The target was the large ribosomal subunit protein uL23 from the Terrabacteria group, with this sequence: MEARDILKRPVITELSSEQMAEQKYTFEVDTRANKTEVKNAVETIFGVKVEKVNIMNYKGKKKRVGRYTGLTNKRRKAVVTLAEGEIELFEM

The starting binder was an antibody Fv: VH: EVQLVQSGGGLVQPGRSLRLSCTASGFTRPAKLISWVRQAPGKGLEWVGFIRNKAYGYTTEYAASVKGRFTISRDDSKSIAYLQMNSLKTEDTAVYYCTRTVRLEEYWGQGTLVTVSS VL: DVVMTQSPLSLPVTPGEPASISCRSSQSVVSSKGNDRLDWYLQKPGQSPQLLIYLASFLASGVPDRFSGSGSGTDFTLKISRVEAEDVGVYYCMQSVQSKPPTFGPGTKVDIK

Predicted structure:
Amino acid sequence: MEARDILKRPVITELSSEQMAEQKYTFEVDTRANKTEVKNAVETIFGVKVEKVNIMNYKGKKKRVGRYTGLTNKRRKAVVTLAEGEIELFEM
Amino acid sequence: EVQLVQSGGGLVQPGRSLRLSCTASGFTRPAKLISWVRQAPGKGLEWVGFIRNKAYGYTTEYAASVKGRFTISRDDSKSIAYLQMNSLKTEDTAVYYCTRTVRLEEYWGQGTLVTVSS
Amino acid sequence: DVVMTQSPLSLPVTPGEPASISCRSSQSVVSSKGNDRLDWYLQKPGQSPQLLIYLASFLASGVPDRFSGSGSGTDFTLKISRVEAEDVGVYYCMQSVQSKPPTFGPGTKVDIK
Repeated sequence: MEARDILKRPVITELSSEQMAEQKYTFEVDTRANKTEVKNAVETIFGVKVEKVNIMNYKGKKKRVGRYTGLTNKRRKAVVTLAEGEIELFEM
Repeated sequence: EVQLVQSGGGLVQPGRSLRLSCTASGFTRPAKLISWVRQAPGKGLEWVGFIRNKAYGYTTEYAASVKGRFTISRDDSKSIAYLQMNSLKTEDTAVYYCTRTVRLEEYWGQGTLVTVSS
Repeated sequence: DVVMTQSPLSLPVTPGEPASISCRSSQSVVSSKGNDRLDWYLQKPGQSPQLLIYLASFLASGVPDRFSGSGSGTDFTLKISRVEAEDVGVYYCMQSVQSKPPTFGPGTKVDIK
């Protein structure tokens, strides 16, 4: 799986914004991505060195549409801790 | 709350000067890149220029259409960026946006109208 | 300068249907790292532009999954899988290849039929 297929988007919340000061970055990733694939993708795309990756899985929520009940889409998030460097959206 | 608030626009005659300001609040880190983008009435977006941060020596780049007439500067202690526009032409009439790139986000000001007309 | 073009320039849509916008650059927008330095912006009526997609396919924070970007080199596509009323506005591609002035495409106005 290519690096650009593994990382979907950054996740920006009050918590994740605070964590960036500690070199921790949260991304939504492909639901099949493992820690090694996420680490390699982040290092390749952003030119940084990753210390560790923590994976979090989110189940779909129950949602009612008319008489039908279903689940919203599953999501996988990764918190990436850098050994060195910073992640920026734009290269200088 | 993170905000970029712009000021300094208005109506001026050709050949005159204006300085636009872009004040940031609620940011915890200096921007690596501050850019100006303009949009003539009813037209598309045009990049004007940008200024890099202190680590990159505050270097600037400009579009050919404004090079030599416009100057971008920043005062990080006040969280303000400036666009000095000299020798204004009617084709400089536009809404001017400032932008800040910080980490994983890009922020835009509300826009400031500059009208250059006789 | 790198000249950016877009097709179509006007795109009337029906809500719930897909939409597709093409962007082409006069030169490769691939950086020395091998990444496509191609971004997409949306300007909704009366608003400032907002970043939707960067590096050709990487969604900005908070952008819905119905948006996607693809392509490489000089040819790029933005797709909306199911258009919603809030997606109305003008879509711009922009290249930001290092050492060159950033340039925008002319924009594609997406509007409800």

The site combined target strand residues K8, R9 and P10, nearby residues such as R4, I12, M20 and F46, and a tail from E86 to M92 that mixed acidic and hydrophobic side chains. Every binding effect and structure described here was a computational prediction, with nothing measured. Numbering ran sequentially along each chain. I'll label binder residues heavy or light, so any unlabelled residue is the target's. Each mutant was made from the baseline, the best design up to that point.

We begin in light CDR-L2, with F to D at position 58. Computationally, this mutant bound far less favorably than the baseline. The phenylalanine had rested against L7 and F46, whereas the aspartate mutant could not be placed reliably. Putting a charge beside that hydrophobic patch was probably costly.

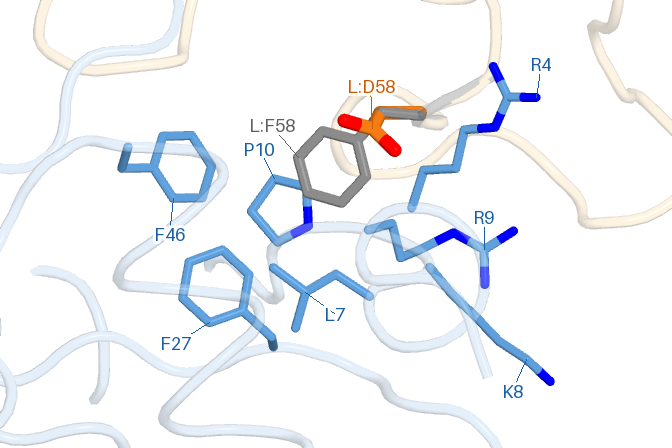
Light F (gray) to D (orange) at position 58, overlaid on the earlier pose near target L7 and F46 (blue). Here and below, any dashes link polar atoms that lie close in one sampled model; the text follows the consensus of the predictions, so the two can differ.

After F to N at light position 58, the predicted affinity was much lower. Again, packing on L7 and F46 gave way to an uncertain pose. Since asparagine is neutral, polarity alone may have been enough to do the damage.

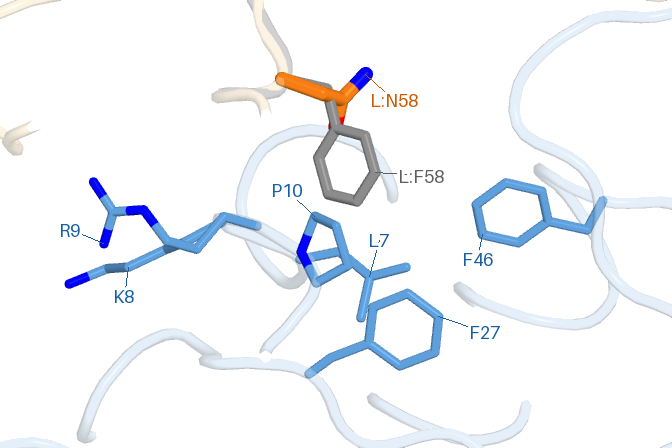
Light F to N at position 58, overlaid on the earlier pose near target L7, P10 and F46.

Compared with the baseline, the mutant carrying N to F at light position 35, in CDR-L1, showed essentially no change in predicted affinity. The asparagine had only grazed I45 and E91. The ring settled against T44 and I45, but light K33 stopped packing on E91, perhaps cancelling the benefit.

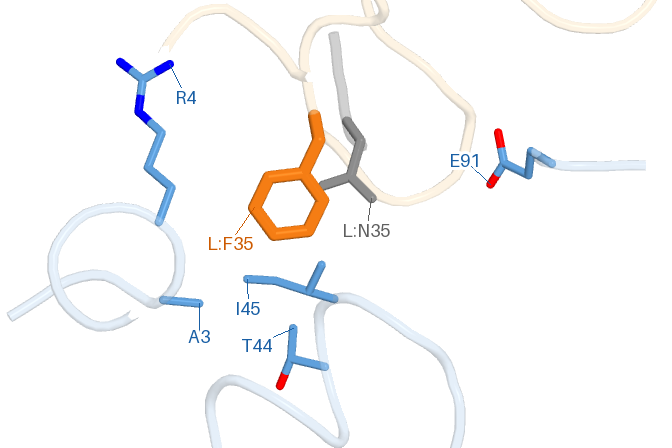
Light N to F at position 35, with target T44, I45 and E91.

The mutant with L to Y at light position 59, in CDR-L2, was predicted to perform on par with the baseline. Both residues leaned on R9 and made a main-chain hydrogen bond with K8, a bond that used no side-chain atoms.

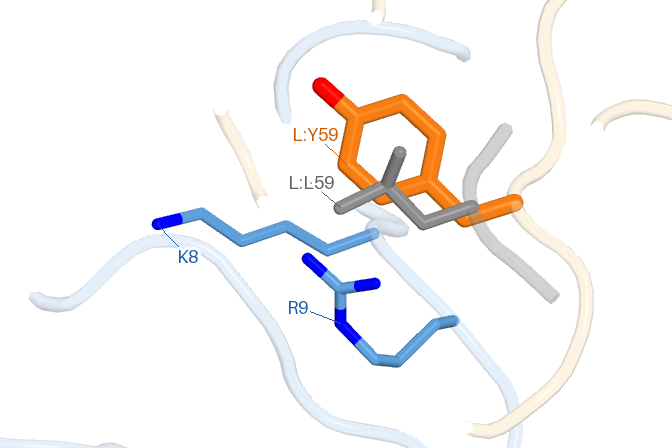
Light L to Y at position 59, with target K8 and R9.

Computationally, the binder carrying L to I at heavy position 33, in CDR-H1, bound comparably to the baseline. Leucine had touched M92, and isoleucine reached F90 too, while light K33 lost its packing on E91. Either hydrophobic shape seemed to suit the tail.

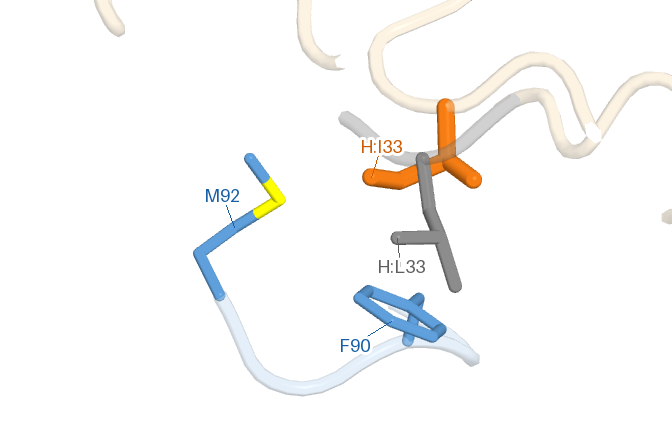
Heavy L to I at position 33, with target F90 and M92.

After N to S at light position 35, the predicted affinity fell sharply. No dependable pose emerged, although the asparagine had merely brushed I45 and E91. Serine may have been too small to support the loop, but the contacts did not explain so large a loss.

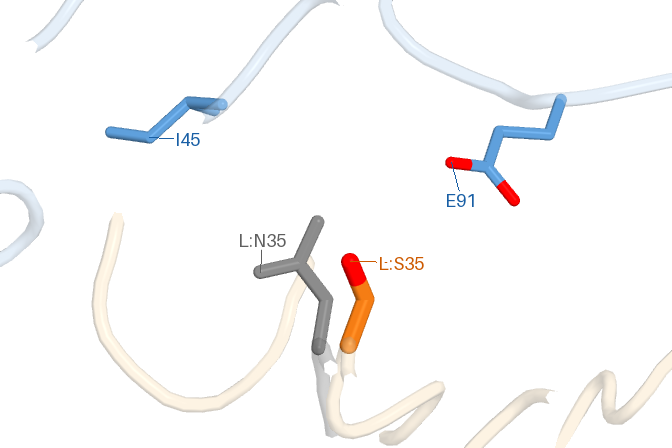
Light N to S at position 35, overlaid on the earlier pose near target I45 and E91.

Relative to the baseline, Y to F at light framework position 54 brought a large gain in predicted affinity, and this mutant became the new baseline. Tyrosine had lain against L89, and phenylalanine engaged both L89 and P10. Removing the hydroxyl plausibly let the ring fit better among these nonpolar neighbours. Elsewhere, heavy E105 gained a hydrogen bond to S17, and light K33 no longer packed on E91.

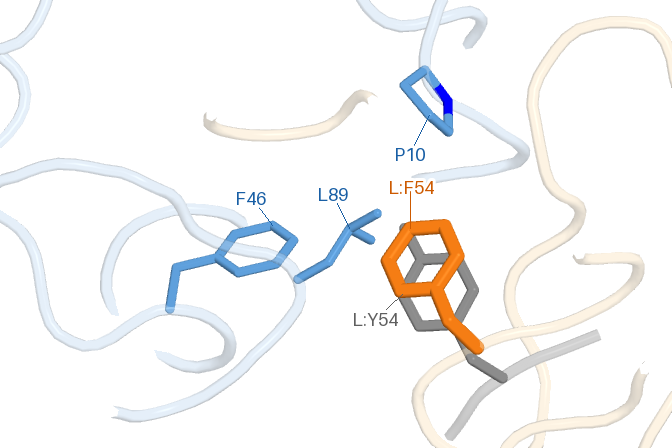
Light Y to F at position 54, with target P10, F46 and L89.

The mutant with S to D at light position 31, in CDR-L1, was predicted to outperform that baseline and was carried forward. The local chemistry did not explain it, because a hydrogen bond to E91 gave way to neighbouring negative charges. The benefit may have come from heavy R103, which gained a salt bridge with E86 and hydrogen bonds to Y25 and the M20 backbone.

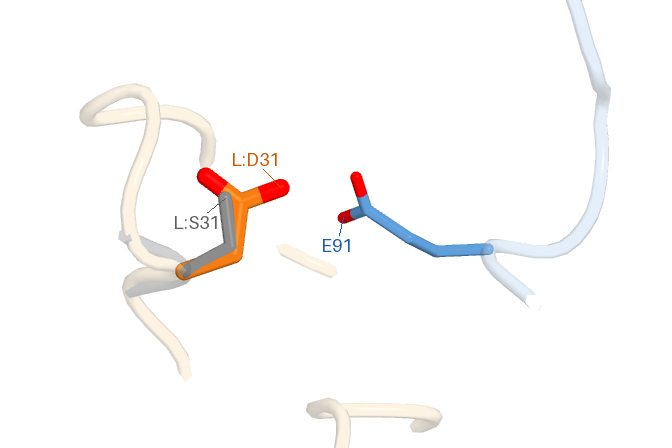
Light S to D at position 31, with target E91.

Computationally, the binder carrying K to R at light position 33, in CDR-L1, bound about as well as the baseline. Arginine traded lysine's hydrogen bond to the F46 backbone for packing on F46 and G47. Both formed a salt bridge with E91, so the shared positive charge may have mattered more than shape.

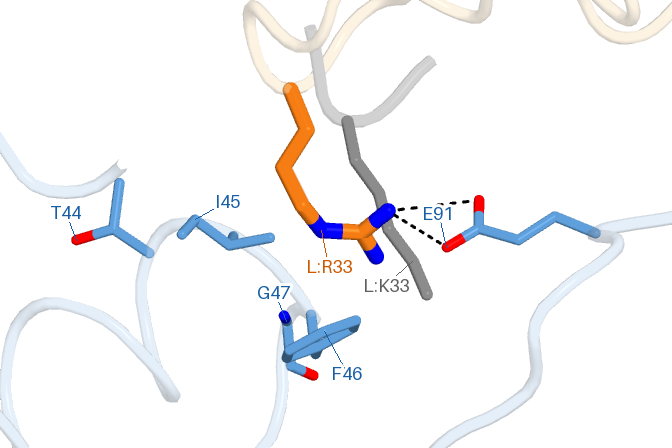
Light K to R at position 33, with target F46, G47 and E91.

After Q to K at light position 98, in CDR-L3, the predicted affinity was about the same. Lysine kept glutamine's contact with E91 and added packing on M92 and a hydrogen bond to its backbone. However, light K33 lost its salt bridge with E91, suggesting an even trade.

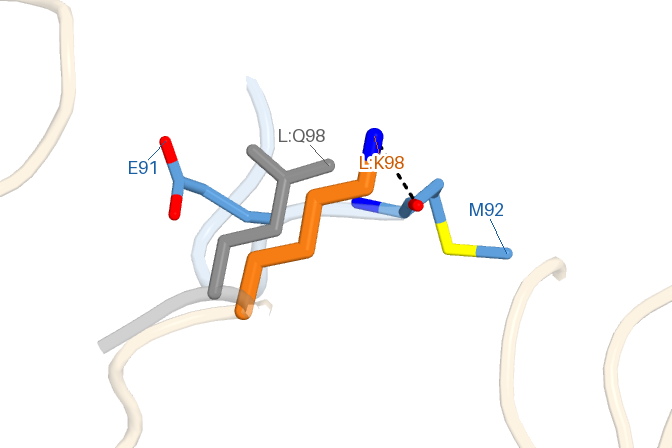
Light Q to K at position 98, with target E91 and M92.

Compared with the baseline, the mutant carrying Y to L at heavy position 56, in CDR-H2, showed little change in computed affinity. Tyrosine had rested on M92, while leucine made no lasting contact. Heavy F50 shifted from F90 to M92, and heavy R52 hydrogen-bonded to the M92 backbone, possibly compensating.

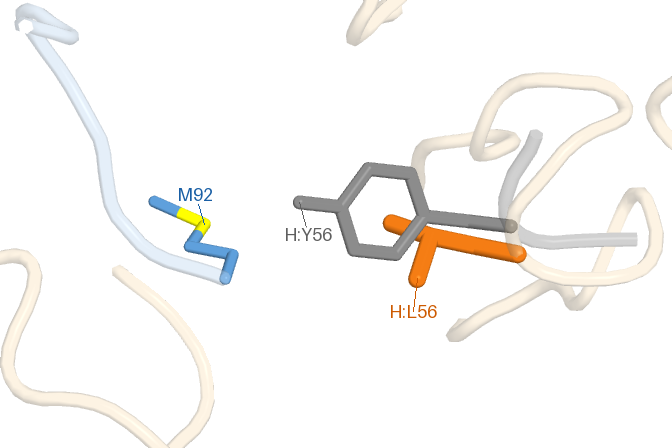
Heavy Y to L at position 56, with target M92.

The mutant with L to I at light position 59 was predicted to perform worse than the baseline. The K8 backbone bond and R9 packing both survived. Farther away, heavy R103 lost its salt bridge with E86, and heavy E105 let go of S17 and M20. Isoleucine branches closer to the backbone than leucine or tyrosine, which may have shifted the fit.

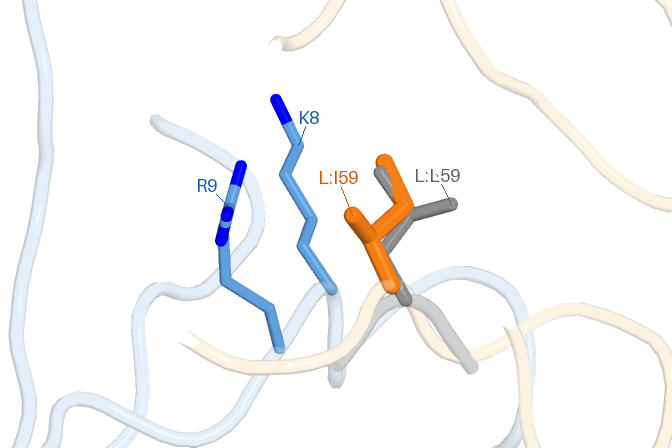
Light L to I at position 59, with target K8 and R9.

Computationally, the binder carrying Q to Y at light position 98 bound much like the baseline. Tyrosine added M92 to the existing contact with E91, but light K33 and light R37 lost their salt bridges with E91. The extra packing apparently came at the expense of charge pairing.

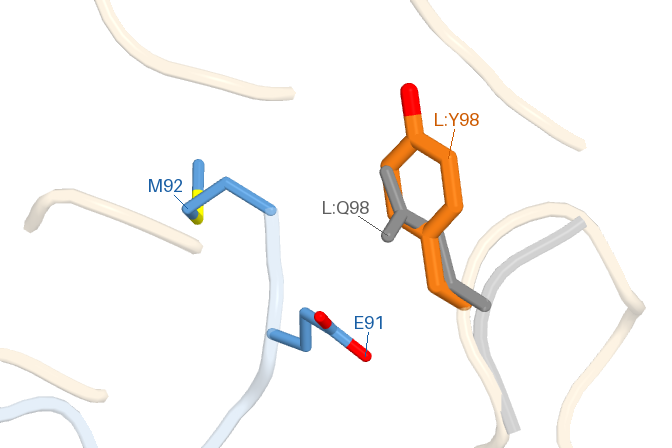
Light Q to Y at position 98, with target E91 and M92.

After E to F at heavy position 105, in CDR-H3, the modelled affinity hardly moved. Glutamate had touched I12 and M20 and hydrogen-bonded to S17, whereas the ring lay along P10, V11 and I12. That hydrophobic contact may have been offset by polar losses, including heavy R103's links to Y25 and E86.

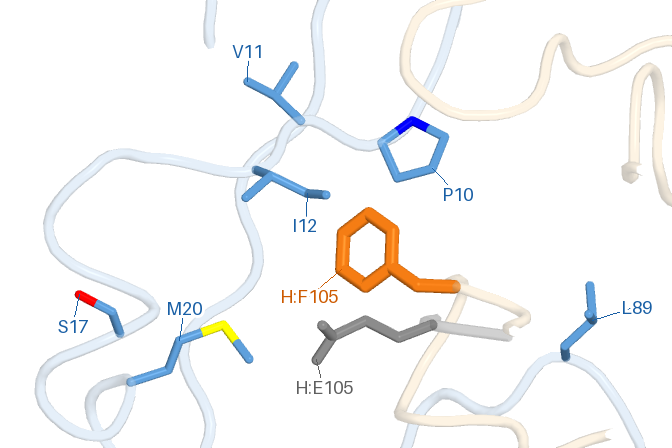
Heavy E to F at position 105, with target P10, V11, I12, S17 and M20.

Relative to the baseline, the mutant carrying F to I at light position 58 gained predicted affinity and became the new baseline. The ring had been pressing on R4, L7 and I45, while isoleucine only skimmed L7 through P10. Meanwhile, the light G71 backbone bonded to R4, heavy R29 paired with E86, and light Q98 reached M92, although heavy R103 lost its hydrogen bonds to M20 and Y25. A smaller side chain that remained nonpolar may have let the surrounding interface settle better.

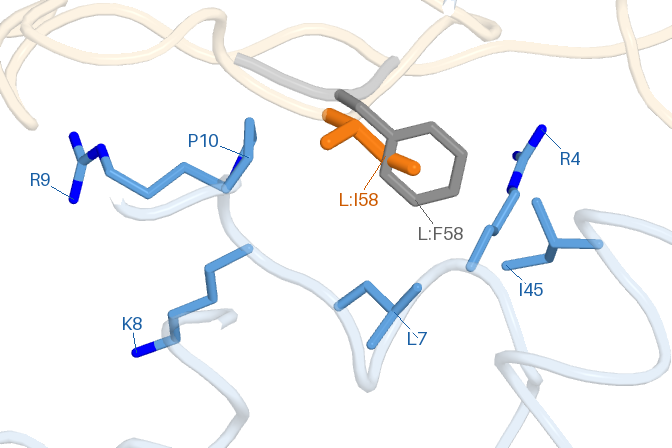
Light F to I at position 58, with target R4, L7 through P10, and I45.

The mutant with E to R at heavy position 105 was predicted to perform about level with the baseline. Arginine kept the contact with I12 and added a hydrogen bond to its backbone, while heavy R103 lost its main-chain bond with L89. With acidic, aromatic and basic residues all tolerated, charge seemed unimportant here.

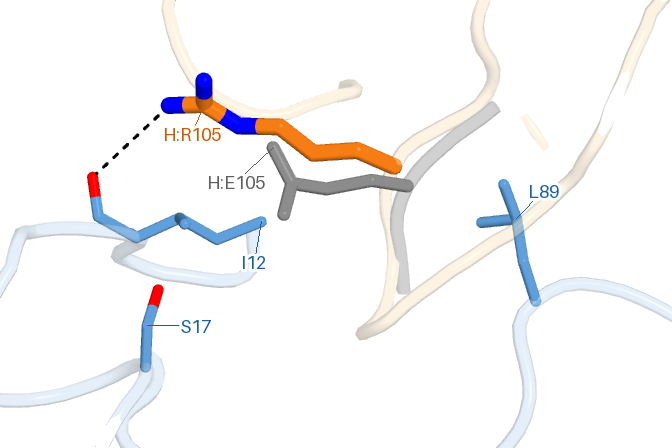
Heavy E to R at position 105, with target I12, S17 and L89.

Computationally, the binder carrying I to T at light position 58 bound far less favorably than the baseline. Like isoleucine, threonine made only glancing contact with K8 through P10, and it brushed I45 and F46 instead of L7. The salt bridges from heavy R29 to E86 and from light D36 to R4 disappeared. As with aspartate and asparagine, a polar group probably suited this hydrophobic neighbourhood poorly.

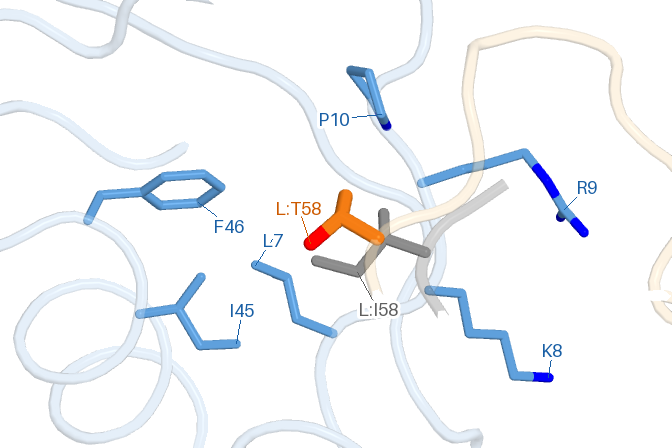
Light I to T at position 58, with target L7 through P10, I45 and F46.

The best design overall carried three light-chain mutations: Y to F at position 54, S to D at position 31, and F to I at position 58. It was predicted to bind far better than the start, with a confidently modelled interface, and its sequence was: VH: EVQLVQSGGGLVQPGRSLRLSCTASGFTRPAKLISWVRQAPGKGLEWVGFIRNKAYGYTTEYAASVKGRFTISRDDSKSIAYLQMNSLKTEDTAVYYCTRTVRLEEYWGQGTLVTVSS VL: DVVMTQSPLSLPVTPGEPASISCRSSQSVVDSKGNDRLDWYLQKPGQSPQLLIFLASILASGVPDRFSGSGSGTDFTLKISRVEAEDVGVYYCMQSVQSKPPTFGPGTKVDIK

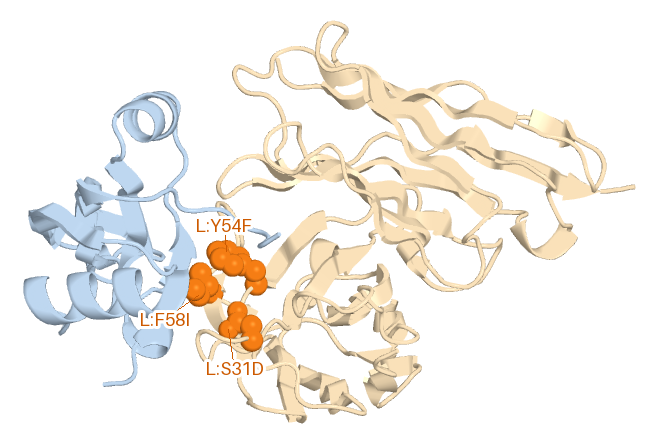
The whole final complex, with the target pale blue, the binder pale orange and the mutated side chains as orange spheres.

So what did this target want? Above all, the predictions favored nonpolar side chains in and beside CDR-L2: phenylalanine at light position 54, against P10 and L89, and isoleucine at light position 58. They also favored aspartate at light position 31, apparently for indirect reasons.

Around those positions, the modelled interface relied on main-chain bonds from light L59 to K8 and from heavy R103 to L89, with hydrophobic packing from heavy L104 and heavy L33. Complementary charges completed it, with heavy R29 facing E86, light K33 and light R37 facing E91, light D36 facing R4, and light D65 facing R9. Most of these residues were never varied, so their importance was inferred from contacts alone.

The predictions argued against polar residues at light position 58, serine at light position 35 and isoleucine at light position 59. Mutations that added contacts of their own to the tail's end brought no clear gain, and each came with a contact lost elsewhere.